The binder covered a largely hydrophobic patch on bacterial dihydrofolate reductase, where a helix lies against a β-sheet and the loop after it offers a tyrosine and exposed backbone.

Target sequence: MKISLISAVSENGVIGSGPDIPWSVKGEQLLFKALTYNQWLLVGRKTFDSMGVLPNRKYAVVSKNGISSSNENVLVFPSIENALKELSKVTDHVYVSGGGQIYNSLIEKADIIHLSTVHVEVEGDIKFPIMPENFNLVFEQFFMSNINYTYQIWKKG

Starting minibinder, 66 residues: SREARRKIYFEILEEVRDEFVEEEGRKPNEKDIRNFRRFFGPILEIRSDDFDPDQFNEVFDSVFRQ

This is the structural model for those sequences.
């Protein structure tokens, strides 16, 4: 099963997770929507609570204490390891959508990293992990918007 | 299948076009369309093992160029 990380980060490496969203960037959501359409998302409970559910996606939510969900497109797992094991039975590709602990746990196992850098500096203590040295930049595009951002695709080489 | 792949490309690109129109309050112009082709081609390629660039371009044109 291929593992991709997808994240938006500030210039100083802060990730935009949880209810404390330090920016709103026009057009950046198009990246997420195009990548994740009809895909599995692996996400922590806090990030899931703040991002909500988009149609045409399936969610694997990591929570030790569980969550109540009647949505058939939302599955809950007690750990990352359990989630990956069960997901490998039903998909060839998973998109890791945060938060910081899940990124830290999975970045060394990732095959692909989609990284949008929003060109602002913000205060925050949750940061995206350092890009591993065995990843190569294969695509980059700058976007002008209300806040400028640069989208990158990194592949494990 | 070719039919399933065409349907997925259409649904993704239509969703993205509609979101752009809602956020920007306008249709994509020629610069936007060139950027989207350059941008969404690699995205659709990397998310799937069976990417068809000719079919992508056909569907892209049907969504963005009438």

The binder's first helix ran along target Leu30, Lys33, Ala34 and Tyr37, while its second reached across target Leu31 and Leu35 to Phe139, Phe143 and Tyr151 on the sheet. All structures and binding effects here were computed, not measured, and may be mistaken.

The first variant carried Arg47Glu, in the second helix, where the arginine lay against target Leu35 and Gln39 and hydrogen-bonded to the backbone of Leu35 and Tyr37. Predicted affinity was lower, so the starting design remained the running best. The glutamate turned to target Lys2, Tyr95 and His114, but its salt bridge and hydrogen bonds there apparently did not make up for the arginine's hold on the backbone.

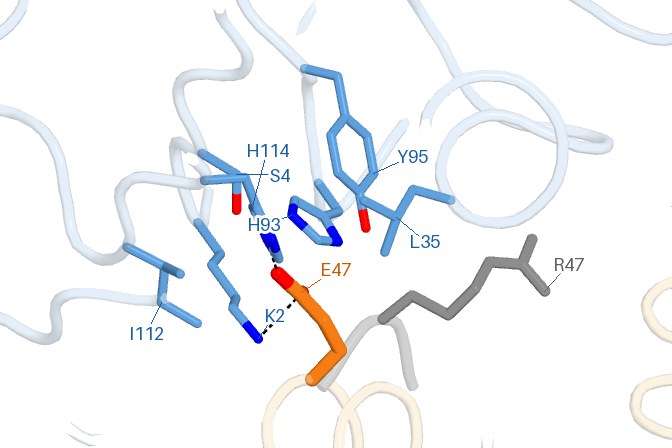
Arg47Glu, with the old side chain in gray, the new one in orange, and target residues including Lys2, Leu35, Tyr95 and His114 in blue. These views use one predicted model apiece and draw its polar contacts as dashes; the text counts only contacts that most of the models share.

Asp49Ala removed a binder loop carboxylate that formed a salt bridge with target Lys2. Predicted affinity hardly moved, and the mutation was not kept. Alanine found no stable partner, suggesting that this peripheral ion pair was worth little.

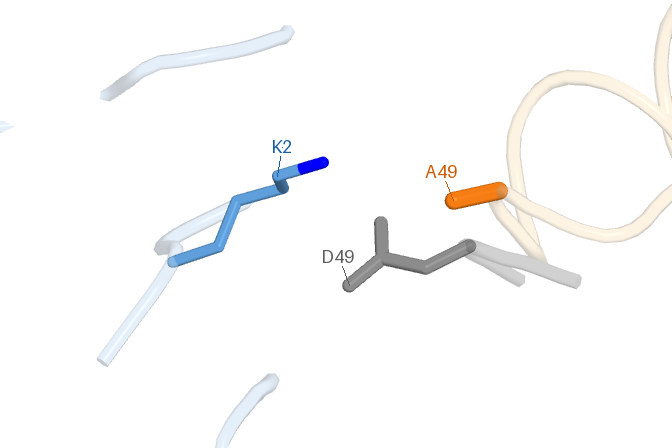
Asp49Ala beside target Lys2.

Ile46Ser replaced a second-helix side chain that rested on target Ile112 and Lys155. Predicted affinity was much higher, and this variant became the running best. Serine only grazed target Leu35 and the nearby sheet, but binder Arg47 gained a backbone hydrogen bond with target His93, and binder Arg38 and Phe39 reached target Gln141, although Phe39 left Tyr151. Removing bulk probably let the helix settle more favorably.

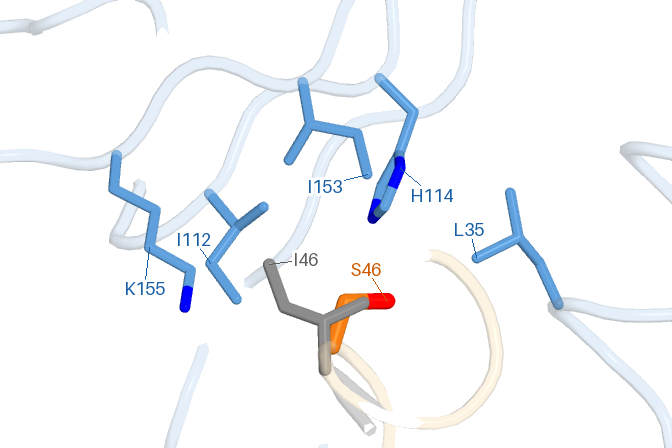
Ile46Ser among target Leu35, Ile112, His114, Ile153 and Lys155.

In the first helix, Glu11Phe changed a residue that both leaned on target Tyr37 and hydrogen-bonded to it. The result was much lower predicted affinity. The phenyl ring still touched the tyrosine but could not supply the hydrogen bond, and binder Glu15 lost target Tyr37 and Arg57 while binder Val16 lost target Ala34. The glutamate may have helped position this whole stretch.

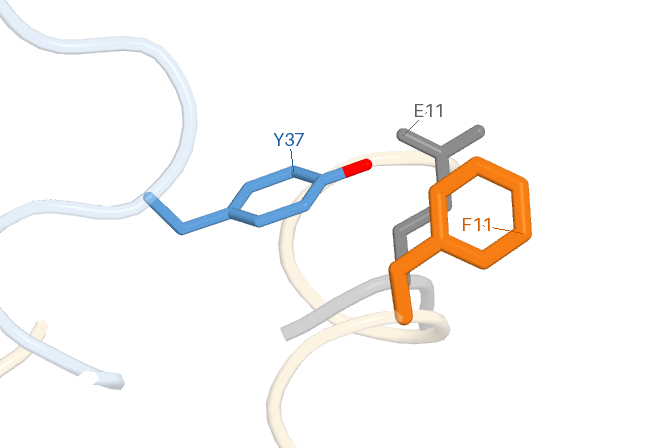
Glu11Phe next to target Tyr37.

Arg38Gln took the charge off a second-helix residue lying against target Gln141. With predicted affinity about the same, the running best stood. Glutamine made the same contact, which seemingly did not depend on a positive charge.

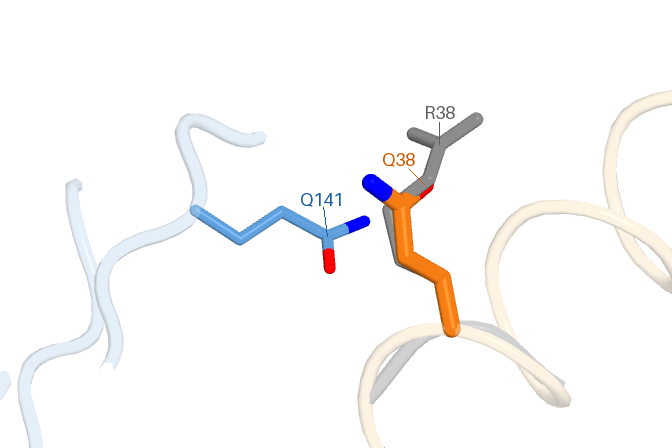
Arg38Gln with target Gln141.

Arg47Lys exchanged one cation for another. In the running best, the arginine hydrogen-bonded to the backbone of target Ala34, Leu35 and Tyr37, touched Leu35 and Gln39, and shared a backbone hydrogen bond with His93. Predicted affinity came out far lower. Lysine retained the bonds at the end of the target helix but lost Gln39 and His93, so charge alone appeared a poor substitute for the broad, planar guanidinium group.

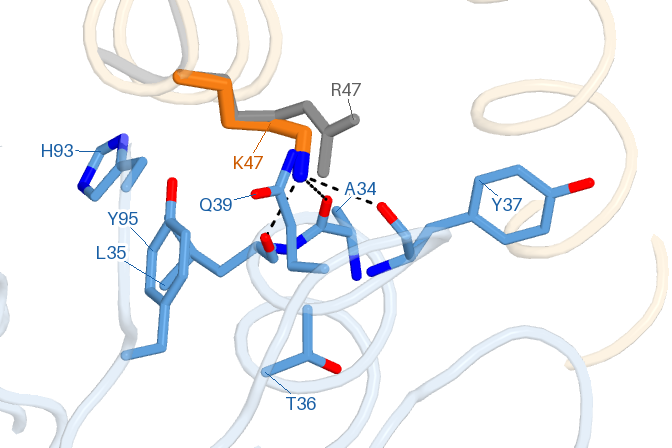
Arg47Lys near target Ala34, Leu35, Tyr37, Gln39 and His93.

Ile43Val trimmed one carbon from a second-helix residue seated among target Leu31, Ala34, Leu35 and Tyr151. This left predicted affinity essentially unchanged, and isoleucine stayed. Valine gave up Leu31 but held the others, which presumably supplied most of the useful packing.

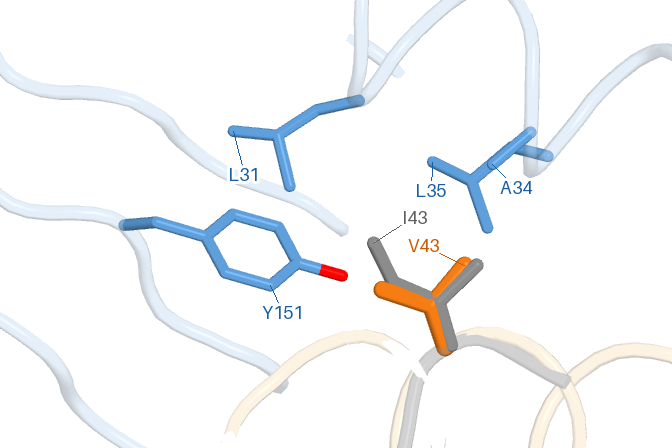
Ile43Val among target Leu31, Ala34, Leu35 and Tyr151.

Arg38Tyr put an aromatic ring where the arginine met target Gln141. Predicted affinity was comparable, and the variant was set aside. Tyrosine touched target Phe139 as well as Gln141, yet the added contact brought no evident benefit. Together with the glutamine result, this suggested a permissive position.

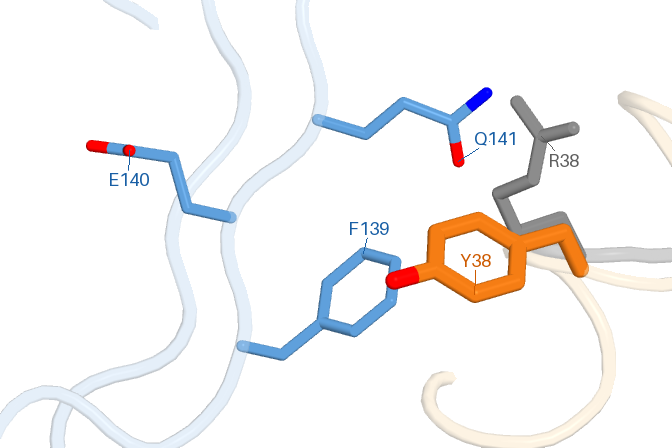
Arg38Tyr alongside target Phe139, Glu140 and Gln141.

Next door, Phe39Asn substituted a small amide for a ring that contacted target Leu31, Phe139, Gln141 and Phe143. There was no appreciable change in predicted affinity, so phenylalanine remained. Asparagine kept only the two target phenylalanines, and binder Arg47 lost its bond to target Ala34. The large ring apparently contributed less than its contacts implied.

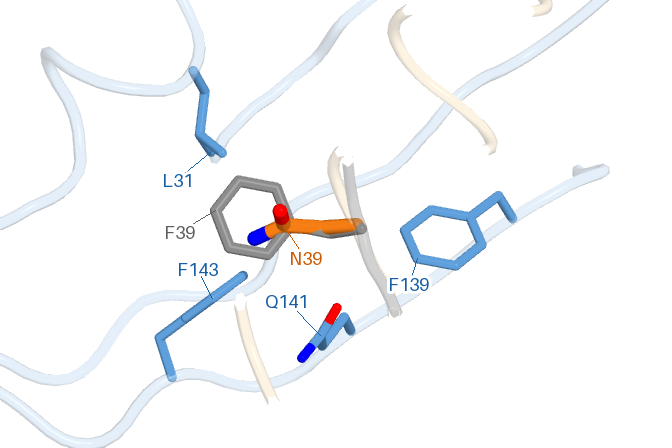
Phe39Asn with target Leu31, Phe139, Gln141 and Phe143.

Glu15Tyr altered a first-helix residue that lay on target Tyr37 and formed a salt bridge with Arg57. Predicted affinity held roughly level, and the mutation was not adopted. The new tyrosine spread across target Lys33, Tyr37 and Arg57 and hydrogen-bonded to that arginine, plausibly an even trade for the ion pair.

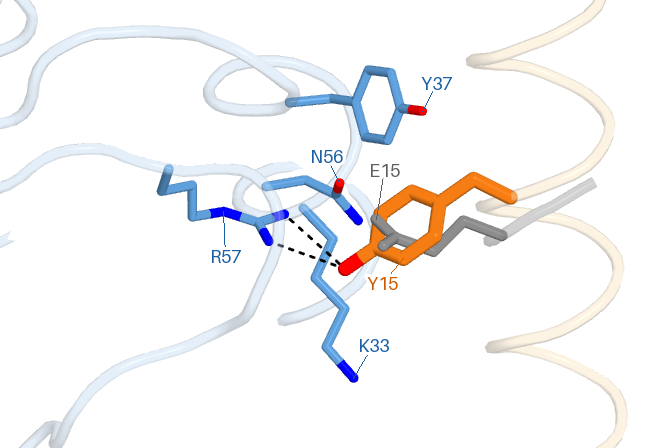
Glu15Tyr near target Lys33, Tyr37, Asn56 and Arg57.

Ile12Met placed a longer, more flexible chain where isoleucine nestled against target Ala34 and Tyr37. This variant had lower predicted affinity. Methionine kept both partners, but the binder's second helix gained hydrogen bonds around target Glu140 and Gln141 while its Ile43 lost target Leu31 and its Arg47 lost target Leu35. The cost may therefore have come from a shift in how the binder sat.

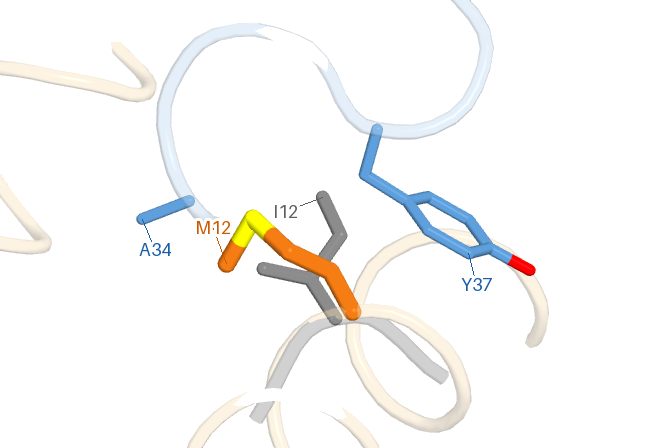
Ile12Met beside target Ala34 and Tyr37.

Arg47Trp introduced an indole in place of the arginine that bonded to the backbone of target Ala34, Leu35 and Tyr37. Predicted affinity was much lower. The modelling gave no reliable placement, so new contacts could not be assigned, though a bulky ring with a single donor would be unlikely to reproduce those bonds.

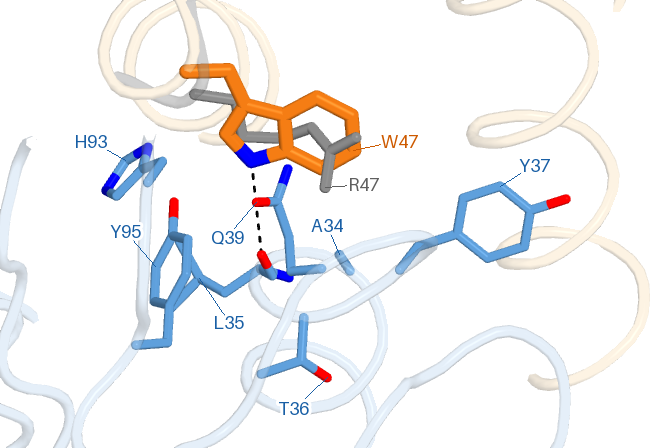
Arg47Trp with target Ala34, Leu35, Tyr37 and Gln39.

Glu19Ala shortened a first-helix residue that touched target Leu30 and Lys33 and paired with the lysine's charge. Predicted affinity was higher, and Ala19 joined Ser46 in the running best. Alanine simply rested against Lys33, with nothing gained elsewhere, so the contacts did not explain the improvement. Perhaps ordering and partly desolvating the glutamate had cost more than its salt bridge returned.

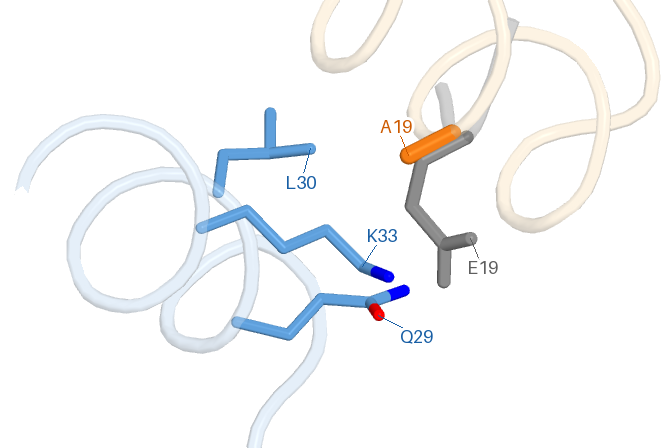
Glu19Ala next to target Gln29, Leu30 and Lys33.

Phe20Met swapped the binder ring lying on target Leu30 for a flexible thioether. The two designs were about equal in predicted affinity, and phenylalanine was retained. Methionine covered the same leucine, which suggested that hydrophobic contact mattered more here than aromaticity.

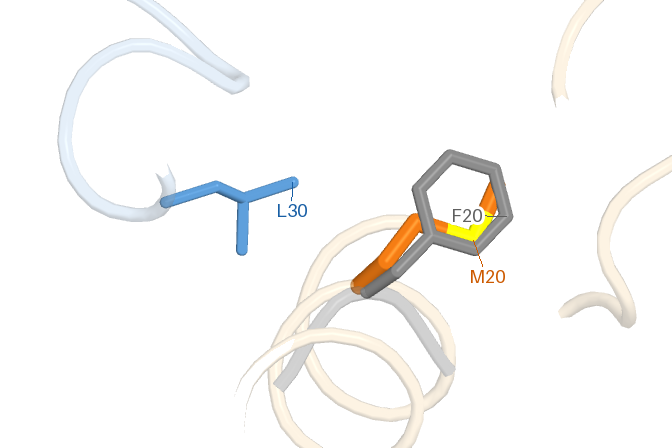
Phe20Met beside target Leu30.

Glu15Thr put a short, branched residue in place of the glutamate spanning target Tyr37 and Arg57. It gave lower predicted affinity. Threonine only brushed Tyr37, the salt bridge was gone, and binder Ala19 lost target Lys33. Since tyrosine had been tolerated here, reach probably counted for more than negative charge.

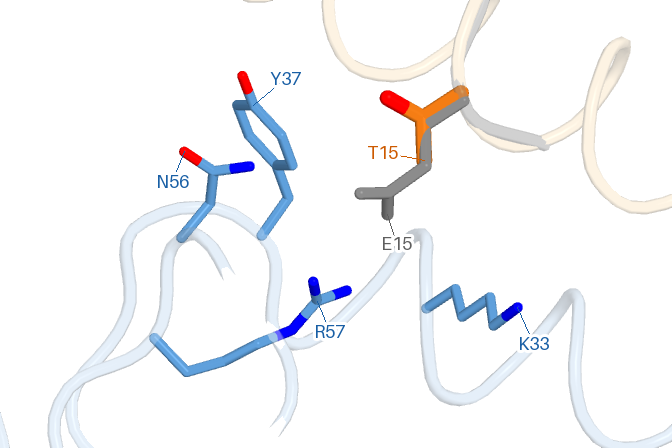
Glu15Thr with target Lys33, Tyr37, Asn56 and Arg57.

Phe40Trp enlarged a second-helix ring that sat on target Ala34. Predicted affinity ended up far lower. Tryptophan touched target Leu30 and Leu31 as well, but despite some gains elsewhere, binder Glu11 lost its hydrogen bond to target Tyr37, binder Glu15 left that ring, and binder Ile8 left target Asn38. The extra bulk likely levered the first helix away from the target loop.

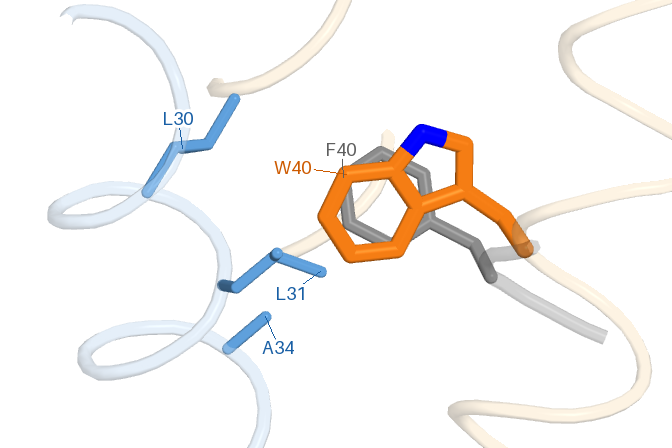
Phe40Trp against target Leu30, Leu31 and Ala34.

Arg47Met kept a long side chain but removed the group that bonded to the backbone of target Ala34, Leu35 and Tyr37. Against the running best, predicted affinity was much lower. Methionine preserved the packing with target Leu35 and Gln39 but none of the hydrogen bonds, pointing to those bonds as an important part of arginine's contribution.

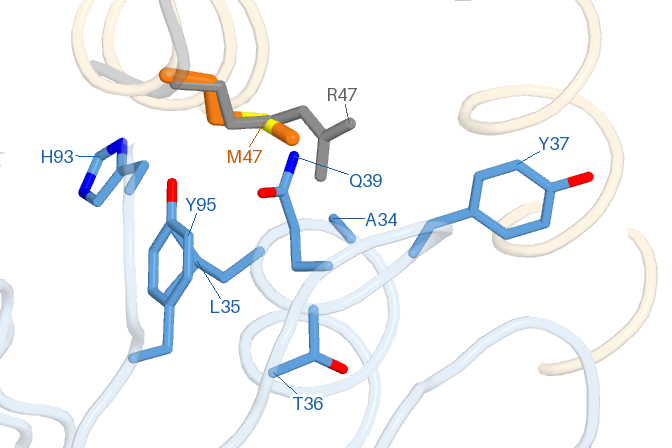
Arg47Met near target Ala34, Leu35, Tyr37 and Gln39.

Phe39Val set a compact hydrophobe where the ring met target Leu31, Phe139, Gln141 and Phe143. Higher predicted affinity made this the new running best. Valine fitted against target Leu31, Phe139, Phe143 and Tyr151, and both it and binder Asn35 gained backbone hydrogen bonds with target Gln141. A smaller residue probably let the helix approach the sheet, with valine supplying nonpolar packing that asparagine could not.

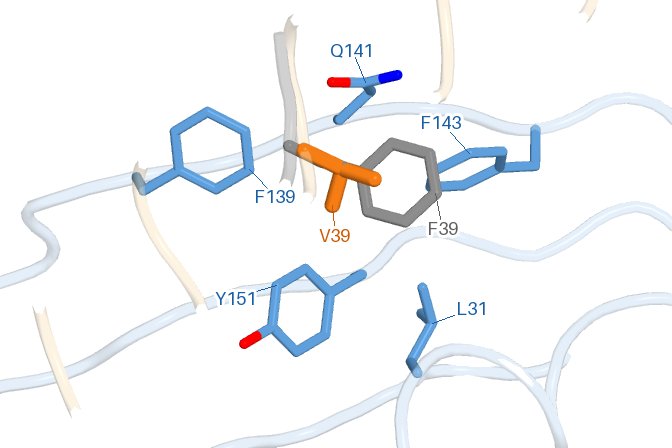
Phe39Val among target Leu31, Phe139, Gln141, Phe143 and Tyr151.

Arg47Val brought a short hydrophobe to the position where arginine still touched target Leu35 and Gln39 and bonded to the nearby backbone. Predicted affinity was lower, and arginine stayed. Valine contacted target Leu35 and Tyr95 without hydrogen bonds, and binder Ile8 and Asp49 lost their target partners. The missing bonds were again a likely cause, though the contacts did not show why the penalty was milder than with methionine.

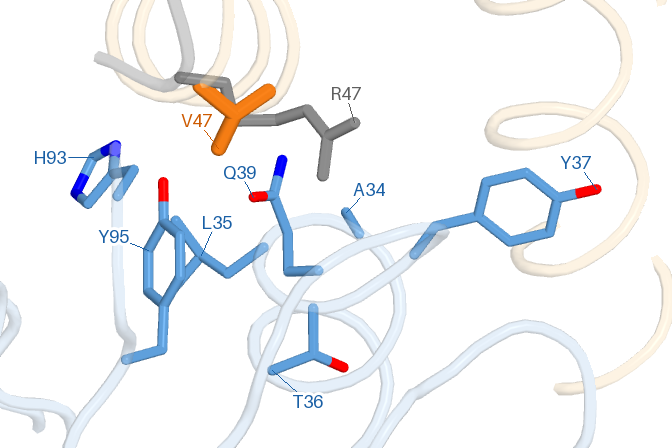
Arg47Val with target Leu35, Tyr37, Gln39 and Tyr95.

The best design overall combined Ile46Ser, Glu19Ala and Phe39Val, and its predicted affinity was much higher than that of the start, with a confidently modelled interface.

Final sequence: SREARRKIYFEILEEVRDAFVEEEGRKPNEKDIRNFRRVFGPILESRSDDFDPDQFNEVFDSVFRQ

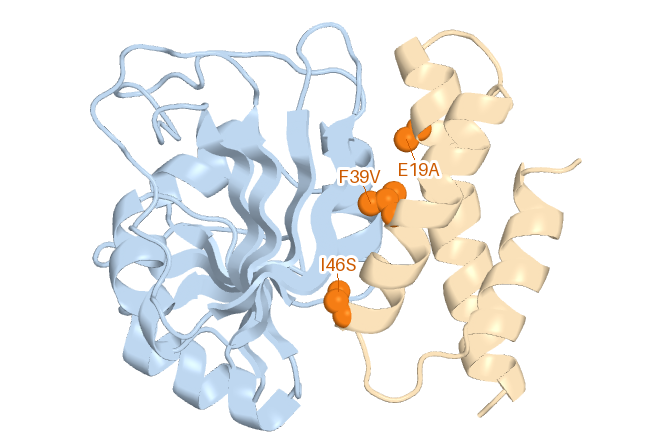
The final complex, with the target in pale blue, the binder in pale orange, and the side chains of binder Ala19, Val39 and Ser46 as orange spheres.

Taken together, the predictions favored a hydrophobic center held by specific polar anchors. Binder position 47 called for arginine, bonded to the backbone where the target helix ends, and every replacement tried, even lysine, lowered predicted affinity. Around target Tyr37, the preference was for a hydrogen-bonding glutamate at binder position 11, isoleucine over methionine at 12, and a side chain at 15 long enough to reach target Arg57. Along the target helix, binder position 40 favored phenylalanine over tryptophan, while 43 accepted isoleucine or valine and 20 accepted phenylalanine or methionine.

Smaller side chains were favored at three binder positions: serine at 46 facing the sheet, valine at 39 against the target's aromatic cluster, and alanine at 19 beside target Lys33. Binder positions 38 and 49 were indifferent to the mutations tried. The changes to avoid, by these predictions, were giving up the polar anchors, shortening position 15 and adding bulk over target Ala34, even when the larger residue touched more of the target.